The target is a phosphoesterase from Pseudomonadota.

Target sequence: MMFRIGVISDTHGLLRSEAERGLTGVDHIIHAGDMGRPEIVDALRRIAPVTAVRGNVDSGKWARDYPDTKLVRLAGKSIYVLHDLKTLKTDLGAGFDVIVSGHSHVPKIDTVGGILYLNPGSAGPRRFKLPITFATLELTPDGMRPEIHDLGGE

Starting binder sequence: QTLVEALRELGYSEDDSELIAYYVEYRGLDVDDVKRIARASKNERDFNKRFEAYEDEVDRANQ

Every structure and binding effect described here is predicted by computation, not measured.

## Trial 1: L19R and E55R

The binder's L19, on helix 2, lies against the target's H105, R127 and F128, while E55, on helix 4, grazes target K129. With arginine at both positions, the design scores far below the start, which remains the running best. No reliable pose emerges, though a positive charge beside target R127 is a plausible problem.

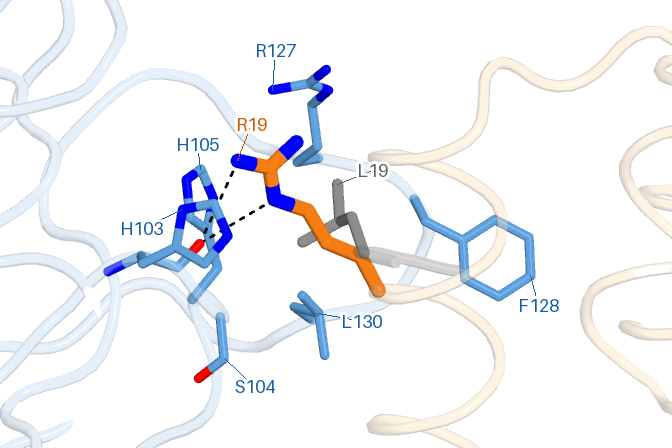
L19R, with the old side chain in gray, the new in orange, and target residues including H105, R127 and F128 in blue. Each close-up shows one of several predicted models, with close polar atoms joined by dashes; only those that persist from model to model count as bonds in the text.

## Trial 2: D15M, E18L and I20V

On helix 2, D15 skims target N56 and H103, E18 forms a salt bridge with target K86 and a hydrogen bond with H103, and I20 rests on target F128. Predicted binding is weaker. The binder cannot be placed with confidence, so the loss of E18's polar contacts is only a suspect.

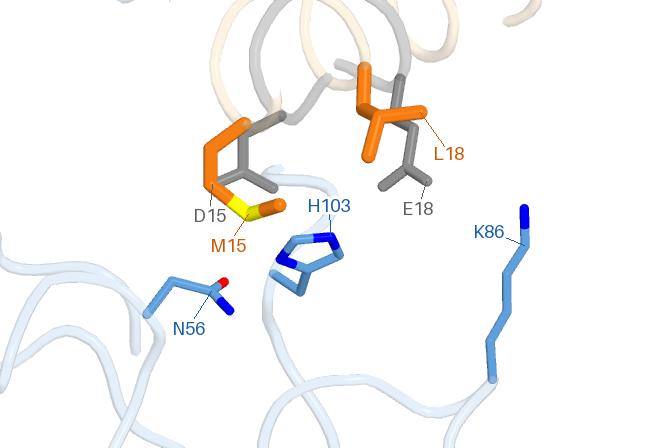
D15M and E18L beside target N56, K86 and H103.

## Trial 3: Y23W and Y26W

Further along helix 2, Y23 lies across target F128, K129 and L130 and hydrogen-bonds to the K129 backbone, while Y26 covers target V106, L130 and P131. The double tryptophan scores far below the running best. Its pose is uncertain, but one or both larger rings may not fit against these target loops.

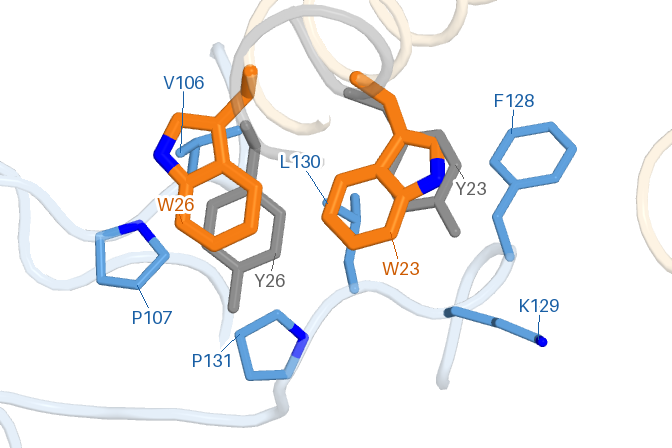
Y23W and Y26W with target V106, P107 and F128 through P131.

## Trial 4: E18D and L19I

These substitutions shorten the acid that meets target K86 and H103 and reshape the side chain lying on target H105, R127 and F128. Predicted binding is stronger, and both carry forward.

Binder D18 keeps the salt bridge and hydrogen bond, still near the target's acidic D84, while I19 retains only H105. Elsewhere, binder D15 approaches the like-charged target D34, and binder D56 loses its bridge to target K129. These contacts do not explain the gain.

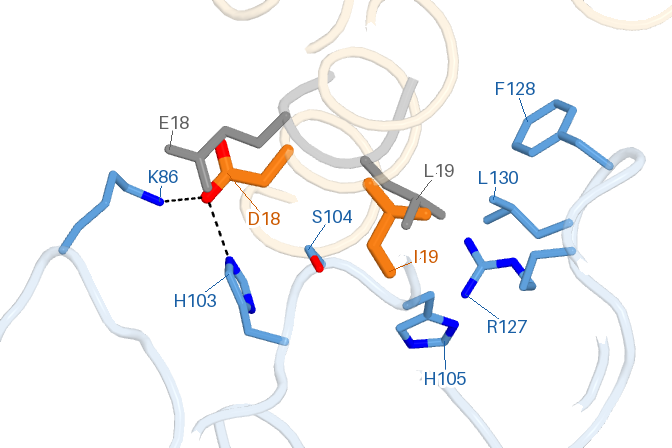
E18D and L19I among target residues including K86, H103, H105 and R127.

## Trial 5: N48M and F51K

From helix 4, N48 brushes target F128 and F51 packs against it. Together the substitutions greatly destabilize the modelled complex. Binder M48 and I19 now reach F128, but K51 hardly does, and binder D59 loses its bridge to target K129. Exchanging an aromatic partner of F128 for a charge is the likelier cost, although it is not tested alone.

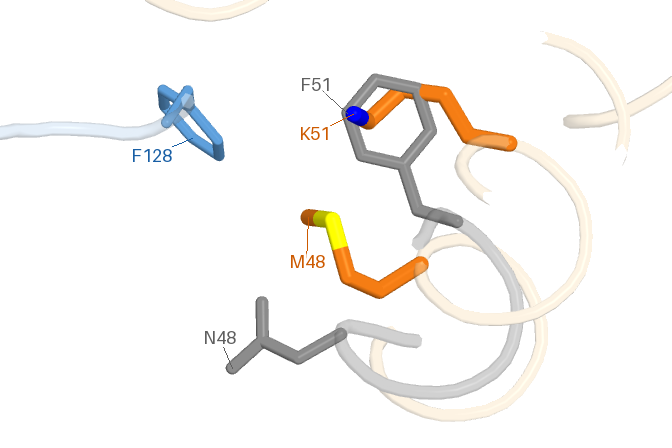
N48M and F51K around target F128.

## Trial 6: I19R, Y23N and E55D

In the running best, I19 touches target H105, Y23 spans target F128 through L130, and E55 just reaches target K129. Predicted binding is much weaker, with no trustworthy pose to inspect. Either the charge at 19 or the missing ring at 23 could spoil the packing of helix 2.

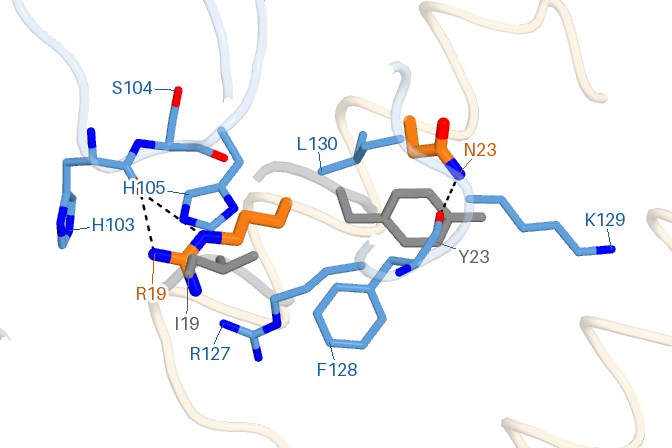
I19R and Y23N near target H103 through H105 and R127 through L130.

## Trial 7: N48Y and E55D

Binder N48 and E55 make only glancing contact with target F128 and K129, respectively. This pair scores above the running best and replaces it.

Y48 now packs against F128, D55 settles against K129, and binder D56 recovers its bridge to that lysine. Helix 4 seems better matched to the loop, with a ring facing a ring and acids facing a base, though the substitutions' separate shares are unknown.

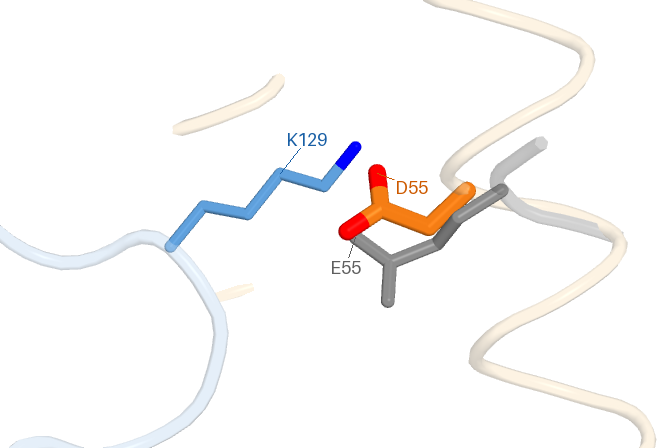
E55D next to target K129.

## Trial 8: D16Q and Y23M

Binder D16 forms a salt bridge with target R127, and Y23 supplies packing and a backbone hydrogen bond around target K129. The variant falls far below the running best and has no dependable pose. Glutamine lacks the charge, and methionine lacks both ring and hydroxyl, so either could be responsible.

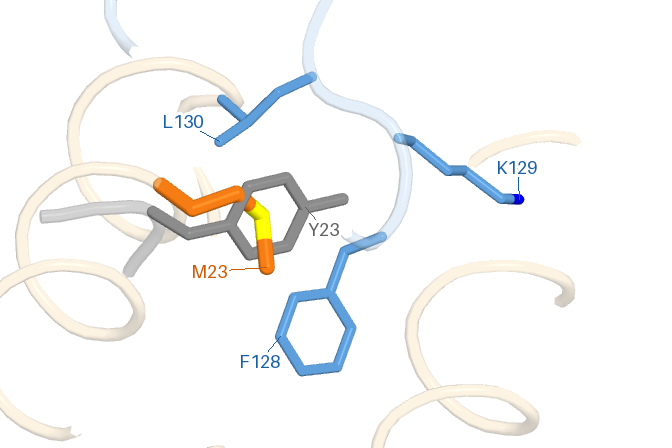
Y23M with target F128, K129 and L130.

## Trial 9: Y12F, Y22A and R27K

Y12 sits in a binder loop without lasting target contact. On helix 2, Y22 leans on target S104 and hydrogen-bonds to K86, while R27 lies near the similarly charged target K129. The substitutions stabilize the modelled complex, and all three are kept.

A22 touches target V106, K27 stays near K129, and F12 remains out of steady contact. Binder D15 gains packing on target H103 and leaves D34, and binder I19 adds target S104 and R127. Removing the bulky ring at 22 may let the helix seat better, but that effect is not isolated.

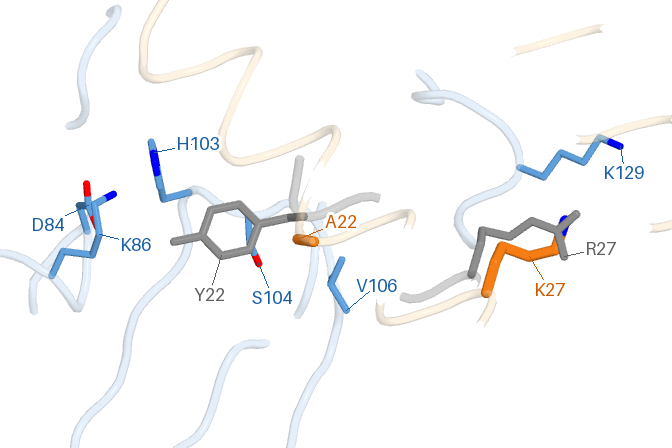
Y22A and R27K with target residues including K86, S104, V106 and K129.

## Trial 10: Y48M and D55Y

Binder Y48 rests on target F128, and D55 both packs and pairs its charge with target K129. Predicted binding weakens sharply. The new side chains touch the same partners, but Y55 cannot form the salt bridge, binder F51 loses F128, and binder I19 loses target R127. The missing charge and looser aromatic packing may both contribute.

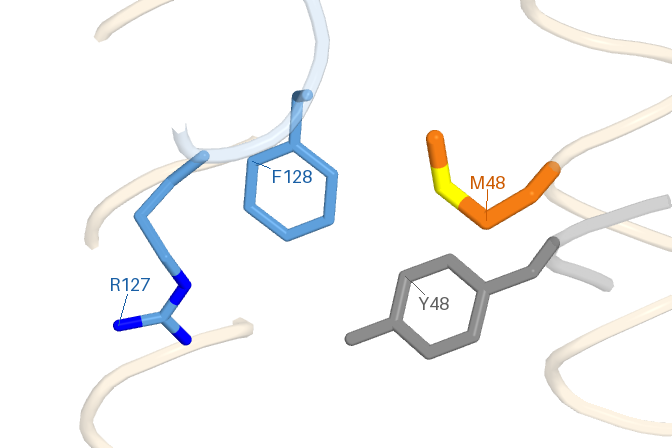
Y48M beside target R127 and F128.

## Trial 11: D15S, I20L and Y23R

Binder D15 now hydrogen-bonds to target N56 and packs against it and H103. I20 meets target F128, and Y23 covers F128 through L130. The result scores far below the running best.

S15 scarcely reaches H103, while L20 keeps F128. R23 follows the loop and hydrogen-bonds to the F128 backbone, but brings positive charge beside K129, which binder D55 no longer packs against. Repulsion there and the lost N56 bond are both reasonable explanations.

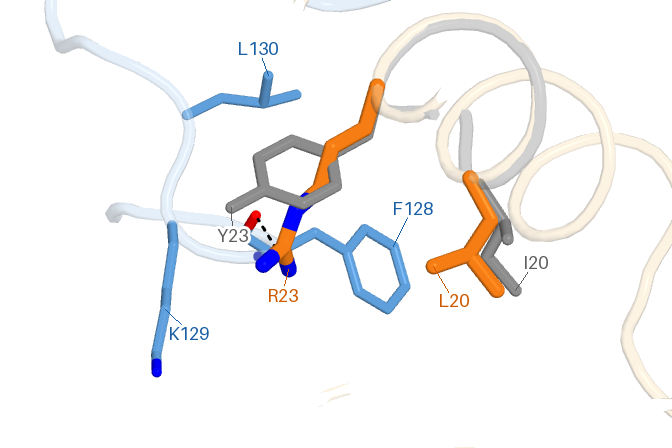
I20L and Y23R against target F128, K129 and L130.

## Trial 12: D18R and Y26F

Binder D18 engages target K86 and H103 close to D84, and Y26 lies over target V106, L130 and P131. The modelled complex is strongly destabilized.

R18 bridges to D84 but sits against the positive K86 and gives up H103. F26 keeps the tyrosine's packing partners, which points to the charge reversal as the likelier cause.

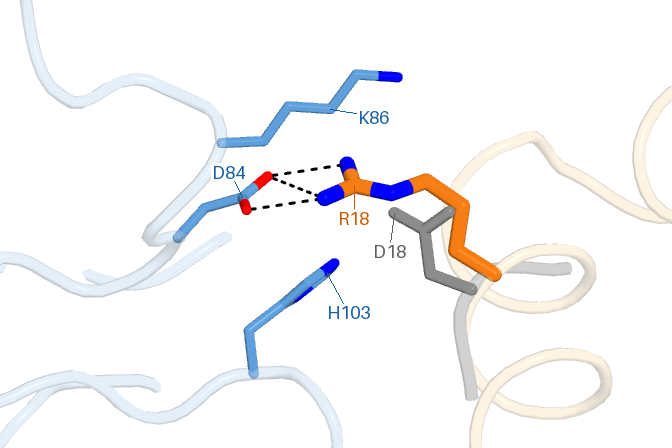
D18R with target D84, K86 and H103.

## Trial 13: I19D and A61E

Binder I19 contacts target S104, H105 and R127, whereas A61, on helix 4, has no persistent partner. Predicted binding is far weaker.

D19 forms a salt bridge with R127 but leaves S104 and H105, and E61 stays uninvolved. The pose shifts, with binder D15 losing target N56 and H103. The new bridge apparently cannot replace the seating that a nonpolar side chain provides.

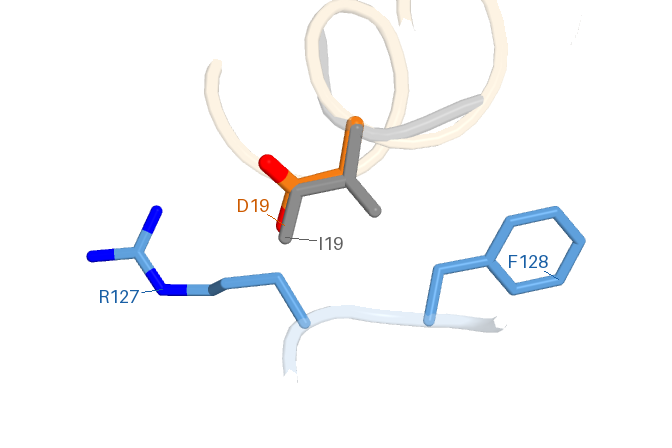
I19D near target R127 and F128, with the old binder superimposed on the new pose.

## Trial 14: D18R and A22F

Binder D18 pairs with target K86 and hydrogen-bonds to H103, and A22 touches target V106. This combination scores far below the running best.

R18 again bridges to target D84 beside K86, this time keeping the H103 hydrogen bond, so the mismatch with K86 looks like the common problem. F22 contacts target S104 while binder I19 loses it, suggesting that bulk also disturbs the helix's fit.

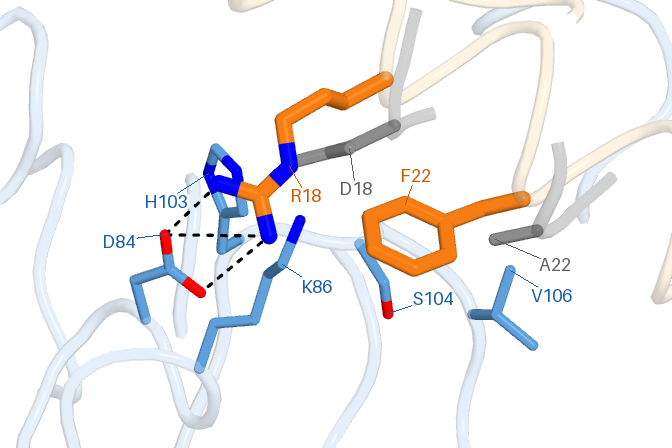
D18R and A22F with target D84, K86, H103, S104 and V106.

## Trial 15: D16E and D30S

Binder D16 is salt-bridged to target R127, and D30 lies in a binder loop with no regular target contact. Predicted binding is stronger, making this the running best.

E16 keeps the bridge, S30 finds no steady partner, and binder I19 loses target S104 and R127. The longer acid may reach the arginine more comfortably, but the contacts offer no clear explanation, and D30S could contribute.

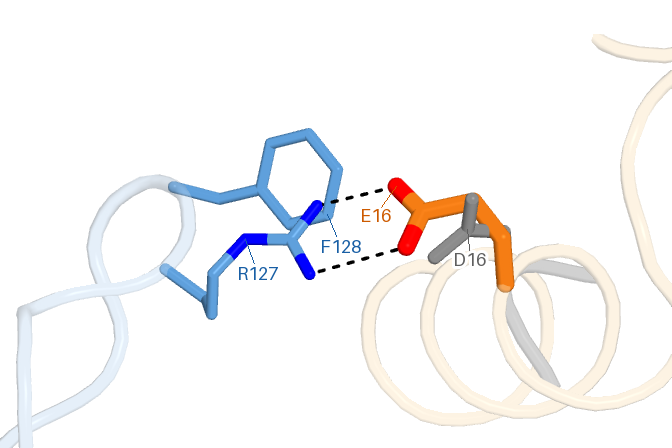
D16E beside target R127 and F128.

## Trial 16: A22E and D59E

Binder A22 now only grazes target S104 and V106, while D59, on helix 4, bridges to target K129. The substitutions greatly destabilize the predicted complex. E22 packs against S104, and E59 keeps its bridge and adds packing, so lost contacts do not account for it. One possibility is the cost of drawing a charged group at 22 away from water.

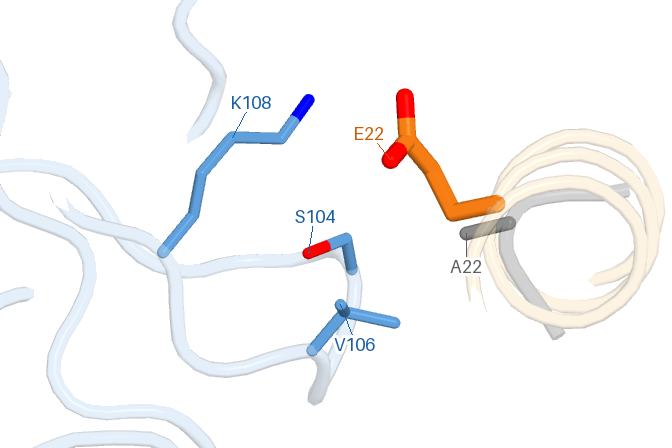
A22E near target S104, V106 and K108.

## Trial 17: E14R and S17A

Early in helix 2, E14 lightly brushes target K86, and S17 has no consistent target contact. Predicted binding is essentially unchanged, and neither substitution is kept. R14 puts like charge near K86, while A17 stays uninvolved. Position 14 may be peripheral enough to tolerate either charge.

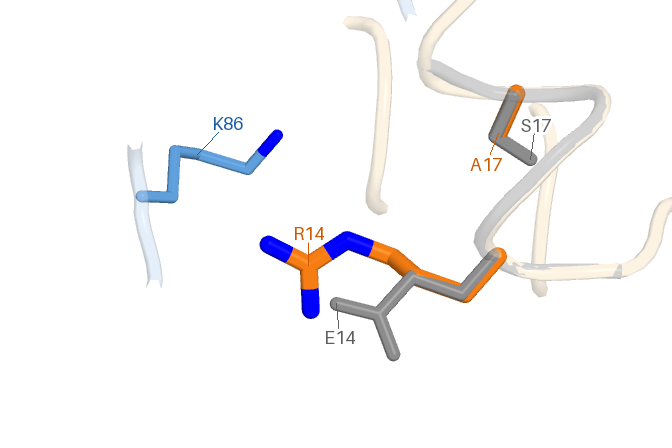
E14R and S17A with target K86.

## Trial 18: A22S and Y48Q

Binder A22 sits at the edge of contact with target S104 and V106, and Y48 lies against target F128. The variant scores below the running best. S22 packs against S104, but Q48 hardly meets F128. Losing the aromatic contact is a likely cost, though the hydroxyl at 22 may matter too.

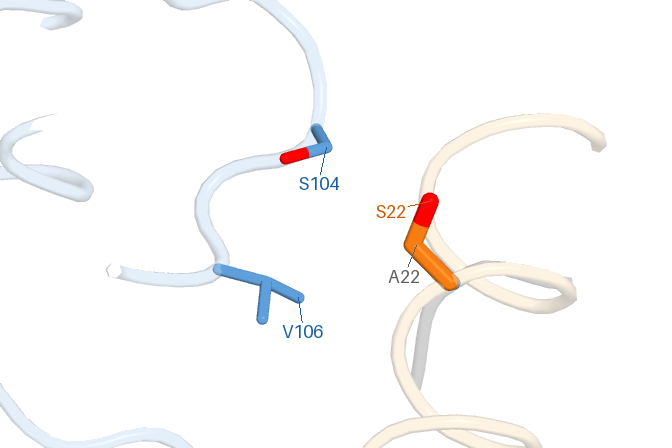
A22S beside target S104 and V106.

## The overall best design

The design from trial 15 is the overall best, scoring far above the start with a confidently predicted interface. It carries Y12F, D16E, E18D, L19I, Y22A, R27K, D30S, N48Y and E55D.

Final binder sequence: QTLVEALRELGFSEDESDIIAAYVEYKGLSVDDVKRIARASKNERDFYKRFEAYDDEVDRANQ

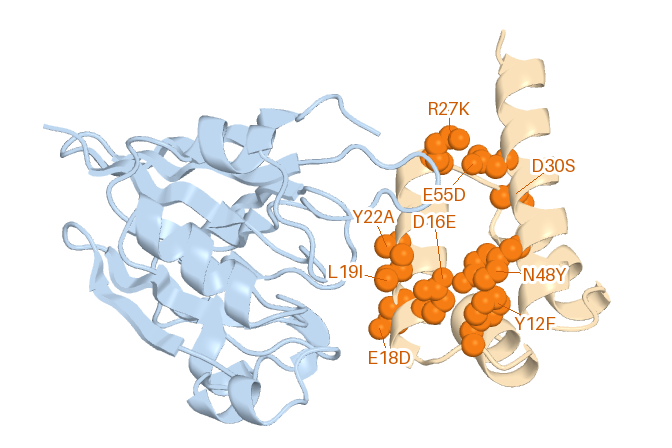
The whole final complex, with the target in pale blue, the binder in pale orange, and side chains that differ from the start as orange spheres.

## What this target wants from a binder

The predictions favor aromatic and nonpolar packing around the target loop from R127 to P131. Binder I20, Y23, Y48 and F51 gather around target F128, Y23 also hydrogen-bonds to the K129 backbone, and Y26 covers target V106, L130 and P131. Along the target's S104 to V106 stretch, the best design has a nonpolar isoleucine at 19 and a small alanine at 22.

Around that core, the predictions favor acids: binder D15 at target N56 and H103, E16 at target R127, D18 at target K86 and H103, and D55, D56 and D59 at target K129.

Because substitutions always come in groups, preferences at single positions remain inferences. With that caution, the predictions argue against replacing Y23, placing a charge at 19 or 51, putting arginine at 18, removing the ring at 48 or the acid at 55, and making 22 bulky or polar.